# Side-chain replacements in a minibinder against acylphosphatase

The target was an acylphosphatase from Chalcidoidea.

Target sequence: MASDDPLAHEPLVSVEFEVYGKVQGCSFTKYVRELCQRLGIVGWVKNSKTGTIVGKMQGPQALIDQMAQWLSTVGSPESEIHHCEFKDLCTVTKPGYKGFAVRF

Starting binder sequence: DDEDFFLFLMFLLFFSLRRIYRKYRKRGDEERAEREFERAIRFFEELLRRVGLPPKVEEVRKAIYNPEAFRKYERAYRRYLRRQ

All structures and outcomes here were computed predictions, with no affinity measurements behind them.

## F8V/R39Q/E46W

The candidate F8V/R39Q/E46W scored below the starting design. Binder F8, in helix 1, had rested against target Y31 and E34. In helix 2, R39 had met target Q69 and E46 had grazed target Q66. Valine may have covered too little surface, but the candidate could not be placed reliably.

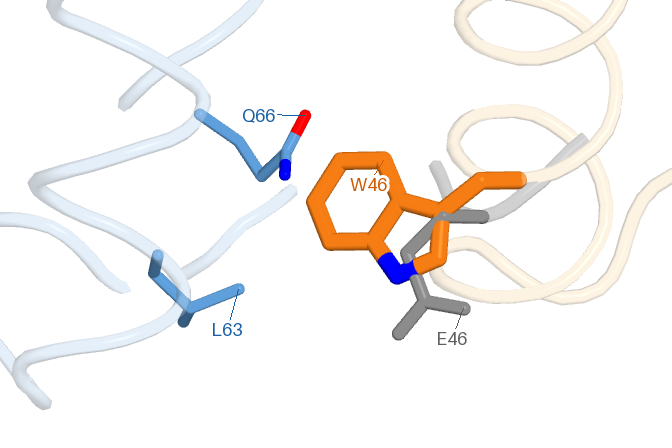
E46W near target L63 and Q66, with the old side chain gray, the new one orange and target residues blue. These views use one predicted model apiece and draw its polar contacts as dashes; some don't hold up in repeat predictions, and the text doesn't count them.

## R39H/F43Q

R39H/F43Q was predicted to diminish binding and was dropped. In the starting design, binder R39 lay against target Q69, and binder F43 against target Q66 and W70. Losing an aromatic partner for the tryptophan was a plausible cost, although the new arrangement was uncertain.

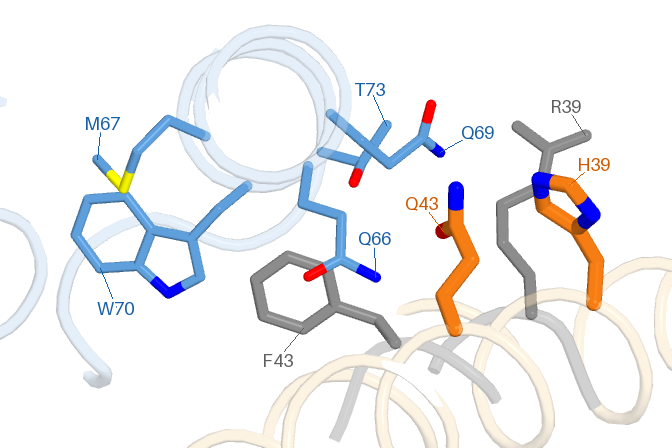
F43Q and R39H with target Q66, M67, Q69, W70 and T73.

## R50F/L81V

With R50F/L81V, predicted binding was essentially unchanged, and the starting design remained the current lead. Binder F50 leaned on target L63 as the arginine had, while V81 in helix 4 settled against target K30. Contacts gained and lost elsewhere may have cancelled out.

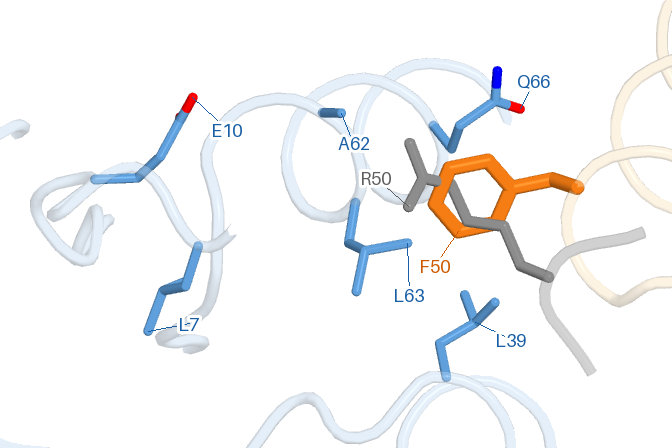
R50F with target residues including L39, L63 and Q66.

## E46Q/L47I

E46Q/L47I scored about level with the current lead and was not kept. Binder E46 had only brushed target Q66, while L47 had made hydrophobic contact with target L39. Both replacements roughly conserved size, but no dependable model showed whether those contacts survived.

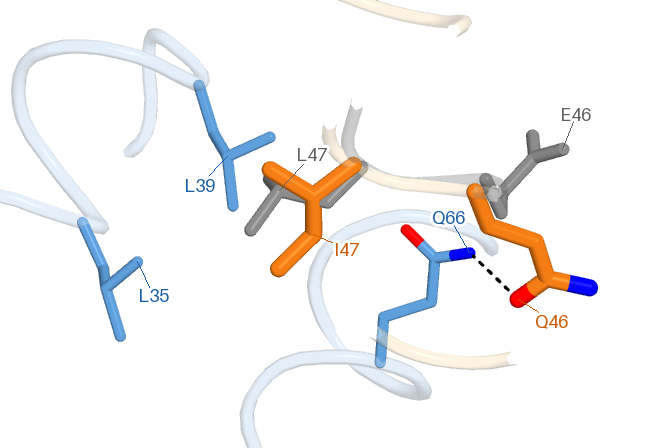
L47I and E46Q with target L35, L39 and Q66.

## D1S/L12S/Y77N

D1S/L12S/Y77N was predicted to boost binding greatly and became the current lead. Binder L12 had pressed against target Y31 and P77, whereas the smaller serine lightly touched these and target W70, V74 and G75. Binder N77 preserved the tyrosine's hydrogen bond to target Y31, and binder position 1 stayed peripheral.

Helix 2 gained contacts with target Q66, Q69 and V74. Removing bulk may have let the binder seat more closely, although no replacement was tested alone.

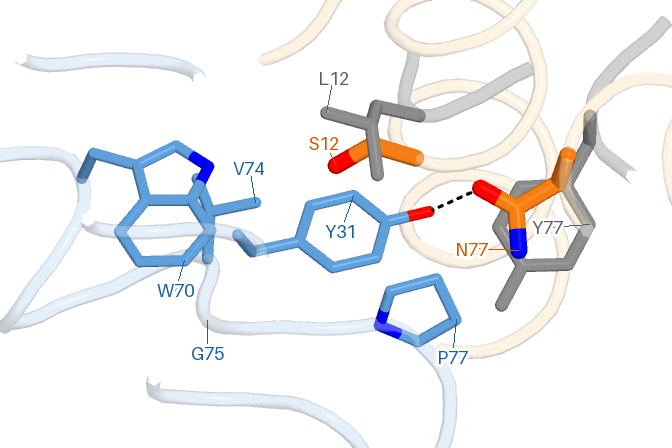
L12S and Y77N with target Y31, W70, V74, G75 and P77.

## F5A/F8H/F43L

F5A/F8H/F43L scored far below the current lead. The binder's F5 had covered target E34 and R38, its F8 target Y31 and E34, and its F43 target Q66, Q69, W70 and V74. Exchanging these phenyl rings for smaller or more polar groups probably stripped away important packing, though the new contacts could not be established.

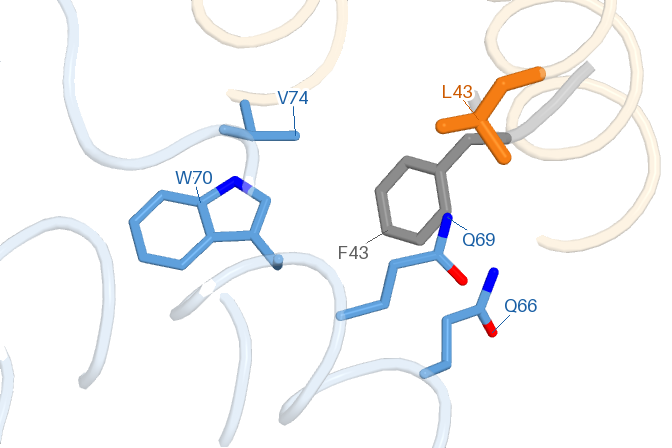
F43L, laid onto the earlier design's pose, with target Q66, Q69, W70 and V74.

## A40K/R50S

A40K/R50S scored above the current lead and succeeded it. Binder A40 had lacked a steady partner, but the longer lysine reached target V74 and hydrogen-bonded to the side chain and backbone of target T73. Binder S50 gave up the arginine's contact with target L63 while retaining a hydrogen bond to target Q66. Helix 1 also gained contacts with target Y31 and L35, so lysine's reach was only one possible explanation.

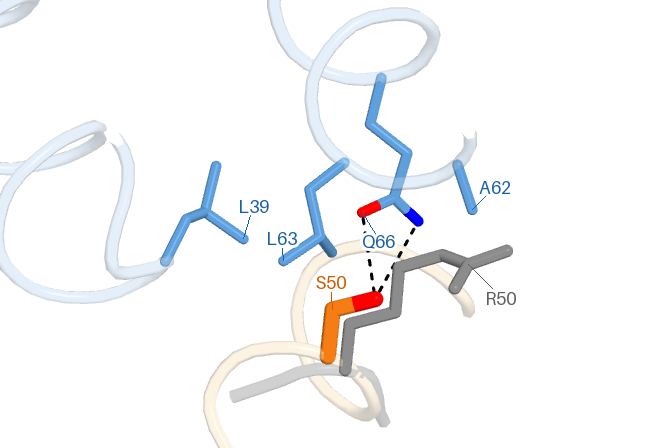
R50S with target L39, A62, L63 and Q66.

## F15G/E46R

F15G/E46R was predicted to boost binding, and both replacements were carried forward. Binder F15 had lain across target P77 and E78, whereas glycine scarcely reached the proline. Binder R46 only skimmed target Q66 and Q69, losing the backbone hydrogen bond that E46 had by then made to the former. These reduced contacts did not explain the improvement.

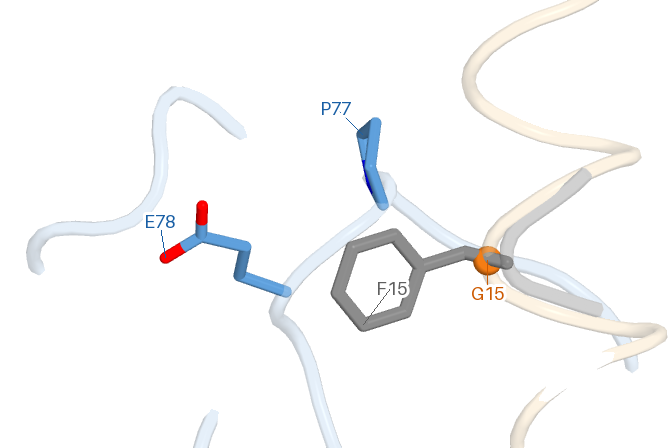
F15G with target P77 and E78.

## S12L/F43Y

The S12L/F43Y candidate scored far below the current lead. Binder S12 had come to hydrogen-bond with target W70, and leucine could offer only nonpolar contact in its place. Binder Y43 formed hydrogen bonds to the target backbone at Q66 and W70 but lost touch with target V74. The backbone hydrogen bond from binder F8 to target Y31 also disappeared, suggesting that the added bulk disturbed the fit.

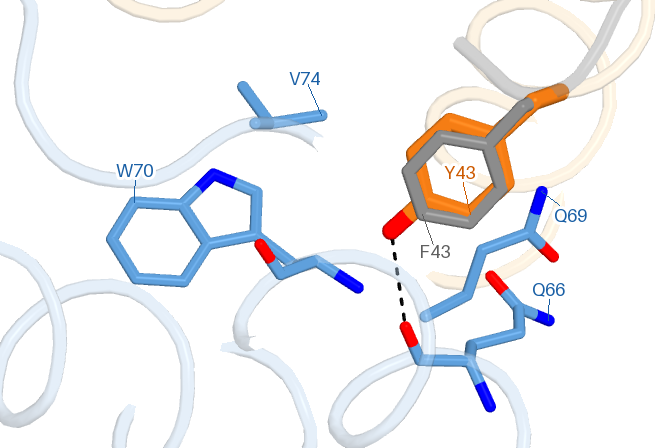
F43Y with target Q66, Q69, W70 and V74.

## F5L/S12L

F5L/S12L was predicted to diminish binding sharply. Binder L5 still met target R38 but no longer target E34. With leucine at binder position 12, the hydrogen bond to target W70 vanished again, as did that from binder F8 to target Y31. The repetition implicated S12L, without excluding a cost from its companion replacements.

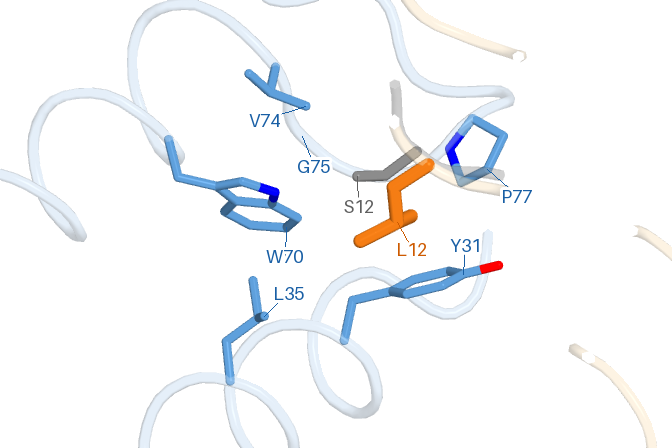
S12L with target Y31, L35, W70, V74, G75 and P77.

## L7E/S16A/Y21K

Scoring above the current lead, L7E/S16A/Y21K took its place. Binder positions 7 and 21 had no persistent target contact before or after. Binder A16 sat against target V74 as serine had, and its methyl group may have better suited that nonpolar neighbor. Elsewhere, binder F70 reached target E78, and binder K40 traded its hydrogen bond to the backbone of target T73 for packing. The source of the gain remained unclear.

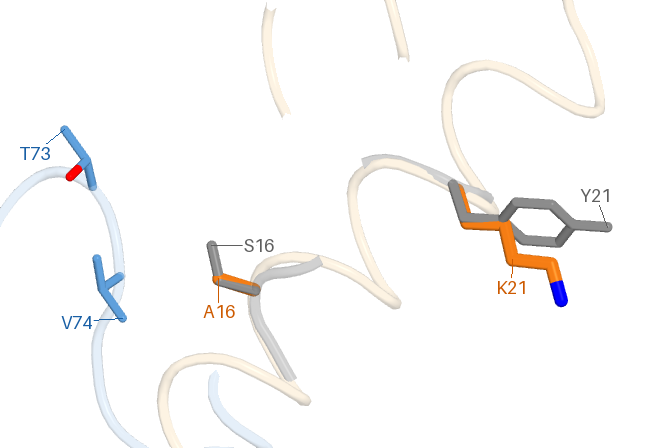
S16A and Y21K with target T73 and V74.

## F11A/F70L

F11A/F70L was predicted to diminish binding and was set aside. Binder F11 had rested on target P77, a favorable pairing of an aromatic ring with proline, but alanine hardly reached it. Binder L70 lost the phenylalanine's contact with target E78. Reduced coverage of this target loop was the likely cost.

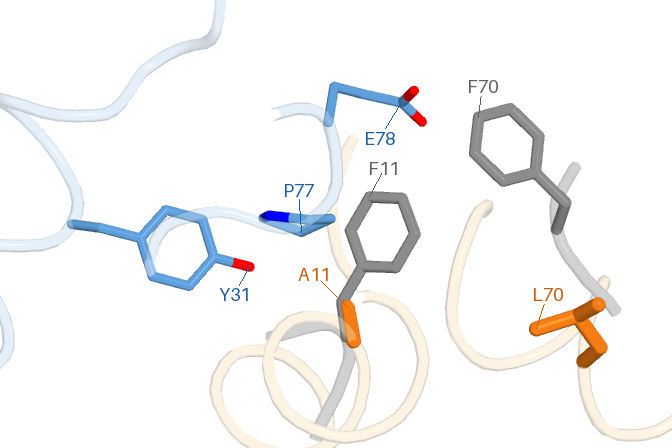
F11A and F70L with target Y31, P77 and E78.

## D2S/L9R/F11Y

D2S/L9R/F11Y scored far below the current lead. Serine lacked the charge behind binder D2's salt bridge to target R38, and arginine introduced charge where binder L9 had met the hydrophobic target L35. F11Y added a hydroxyl to the ring facing target P77. Any of these might have hurt, and no reliable structure distinguished them.

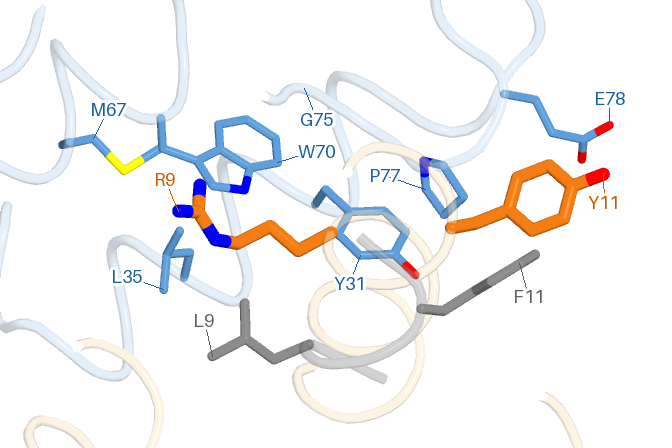
L9R and F11Y, laid onto the earlier design's pose, with target residues including Y31, L35, W70 and P77.

## F5Q/S12V/Q84N

F5Q/S12V/Q84N was predicted to diminish binding severely. Binder V12 fitted against target Y31, W70 and P77 but lacked serine's hydrogen bonds to target W70 and the G75 backbone. Binder Q5 and the backbone of N84 hydrogen-bonded to target R38 and R33, respectively, yet both positions lost target E34. Binder F8 again lost its hydrogen bond to target Y31, consistent with valine disturbing the site much as leucine seemed to.

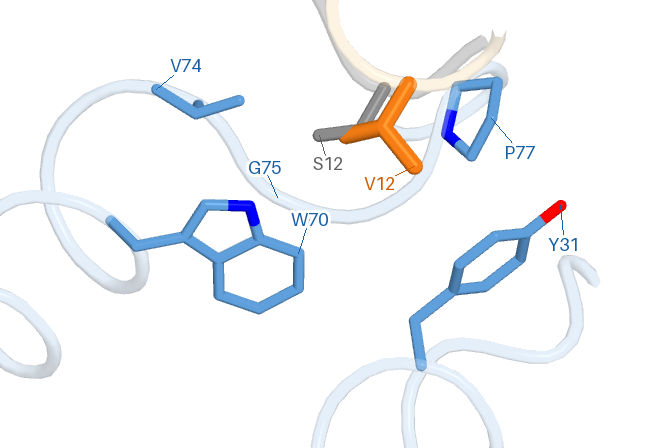
S12V with target Y31, W70, V74, G75 and P77.

## F11I/R19N/E74R

The candidate carrying F11I/R19N/E74R scored far below the current lead. Binder R19 had hydrogen-bonded to the target backbone at V74, P77 and S79, whereas the shorter asparagine only grazed the last. Binder I11 kept contact with target P77, and E74R removed a like charge near target E78. Losing R19 therefore seemed the likeliest cause, although contacts with target Y31 and E78 were also lost.

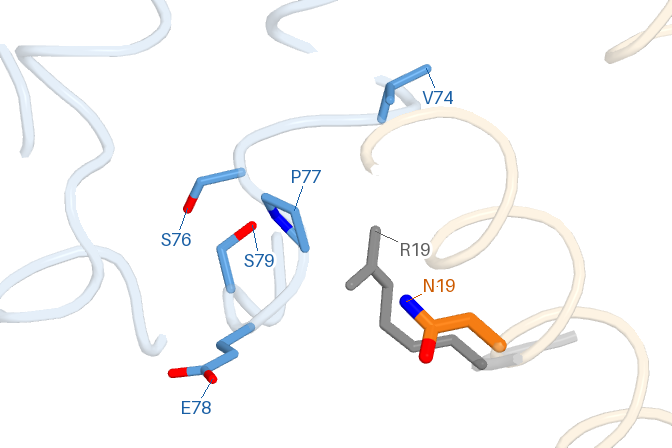
R19N with target V74, S76, P77, E78 and S79.

## F5M/F8W/F43H

F5M/F8W/F43H scored below the current lead. Binder M5 retained the phenylalanine's partners, while W8 extended to target W70 and P77 and hydrogen-bonded to target E34 instead of Y31. Binder H43 bonded to the backbone of target Q66 but lost target V74. Binder S12 also lost its hydrogen bond to target W70, and binder L9 its contact with target L35, losses that may have outweighed the gains.

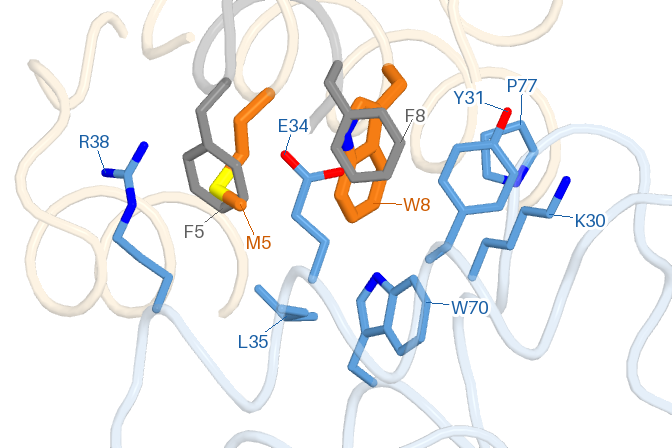
F8W and F5M with target residues including Y31, E34, R38, W70 and P77.

## The final design and what the predictions favored

The best design carried D1S/L7E/L12S/F15G/S16A/Y21K/A40K/E46R/R50S/Y77N. It scored far above the start, and its interface was modelled with confidence.

Final binder sequence: SDEDFFEFLMFSLFGALRRIKRKYRKRGDEERAEREFERKIRFFERLLRSVGLPPKVEEVRKAIYNPEAFRKYERANRRYLRRQ

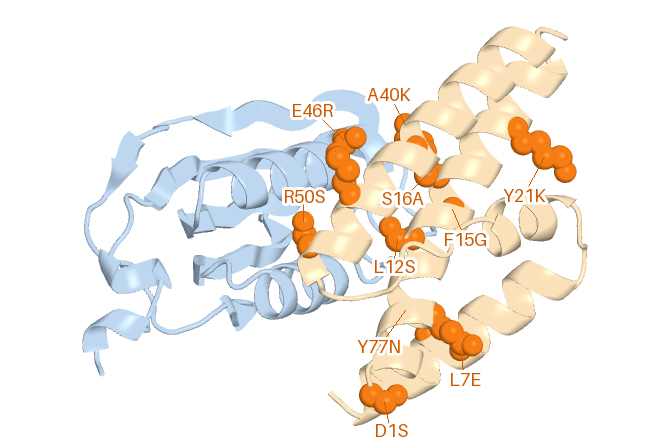
The final complex, with the target pale blue, the binder pale orange and side chains that differ from the start as orange spheres.

Because replacements always came in groups, preferences at single positions remained inferences. The predictions favored a small hydrogen-bonding serine at binder position 12, beside target Y31, W70 and G75. Around it they favored phenylalanines at binder positions 5, 8, 11 and 43, covering target R38, Y31, P77 and W70, respectively, and aliphatic side chains at binder positions 9 and 47, against the target's L35 and L39 patch.

The favored polar contacts came from a long hydrogen-bond donor, binder R19, along the target backbone around P77, and from an acidic binder D2 opposite target R38. Binder K40 reached target T73 and V74, while the compact binder S50 and N77 sufficed for hydrogen bonds to target Q66 and Y31.

The predictions disfavored larger nonpolar residues at binder position 12, charge at 9, a shorter side chain at 19 and exchanging those key phenylalanines, even where the substitute made new hydrogen bonds.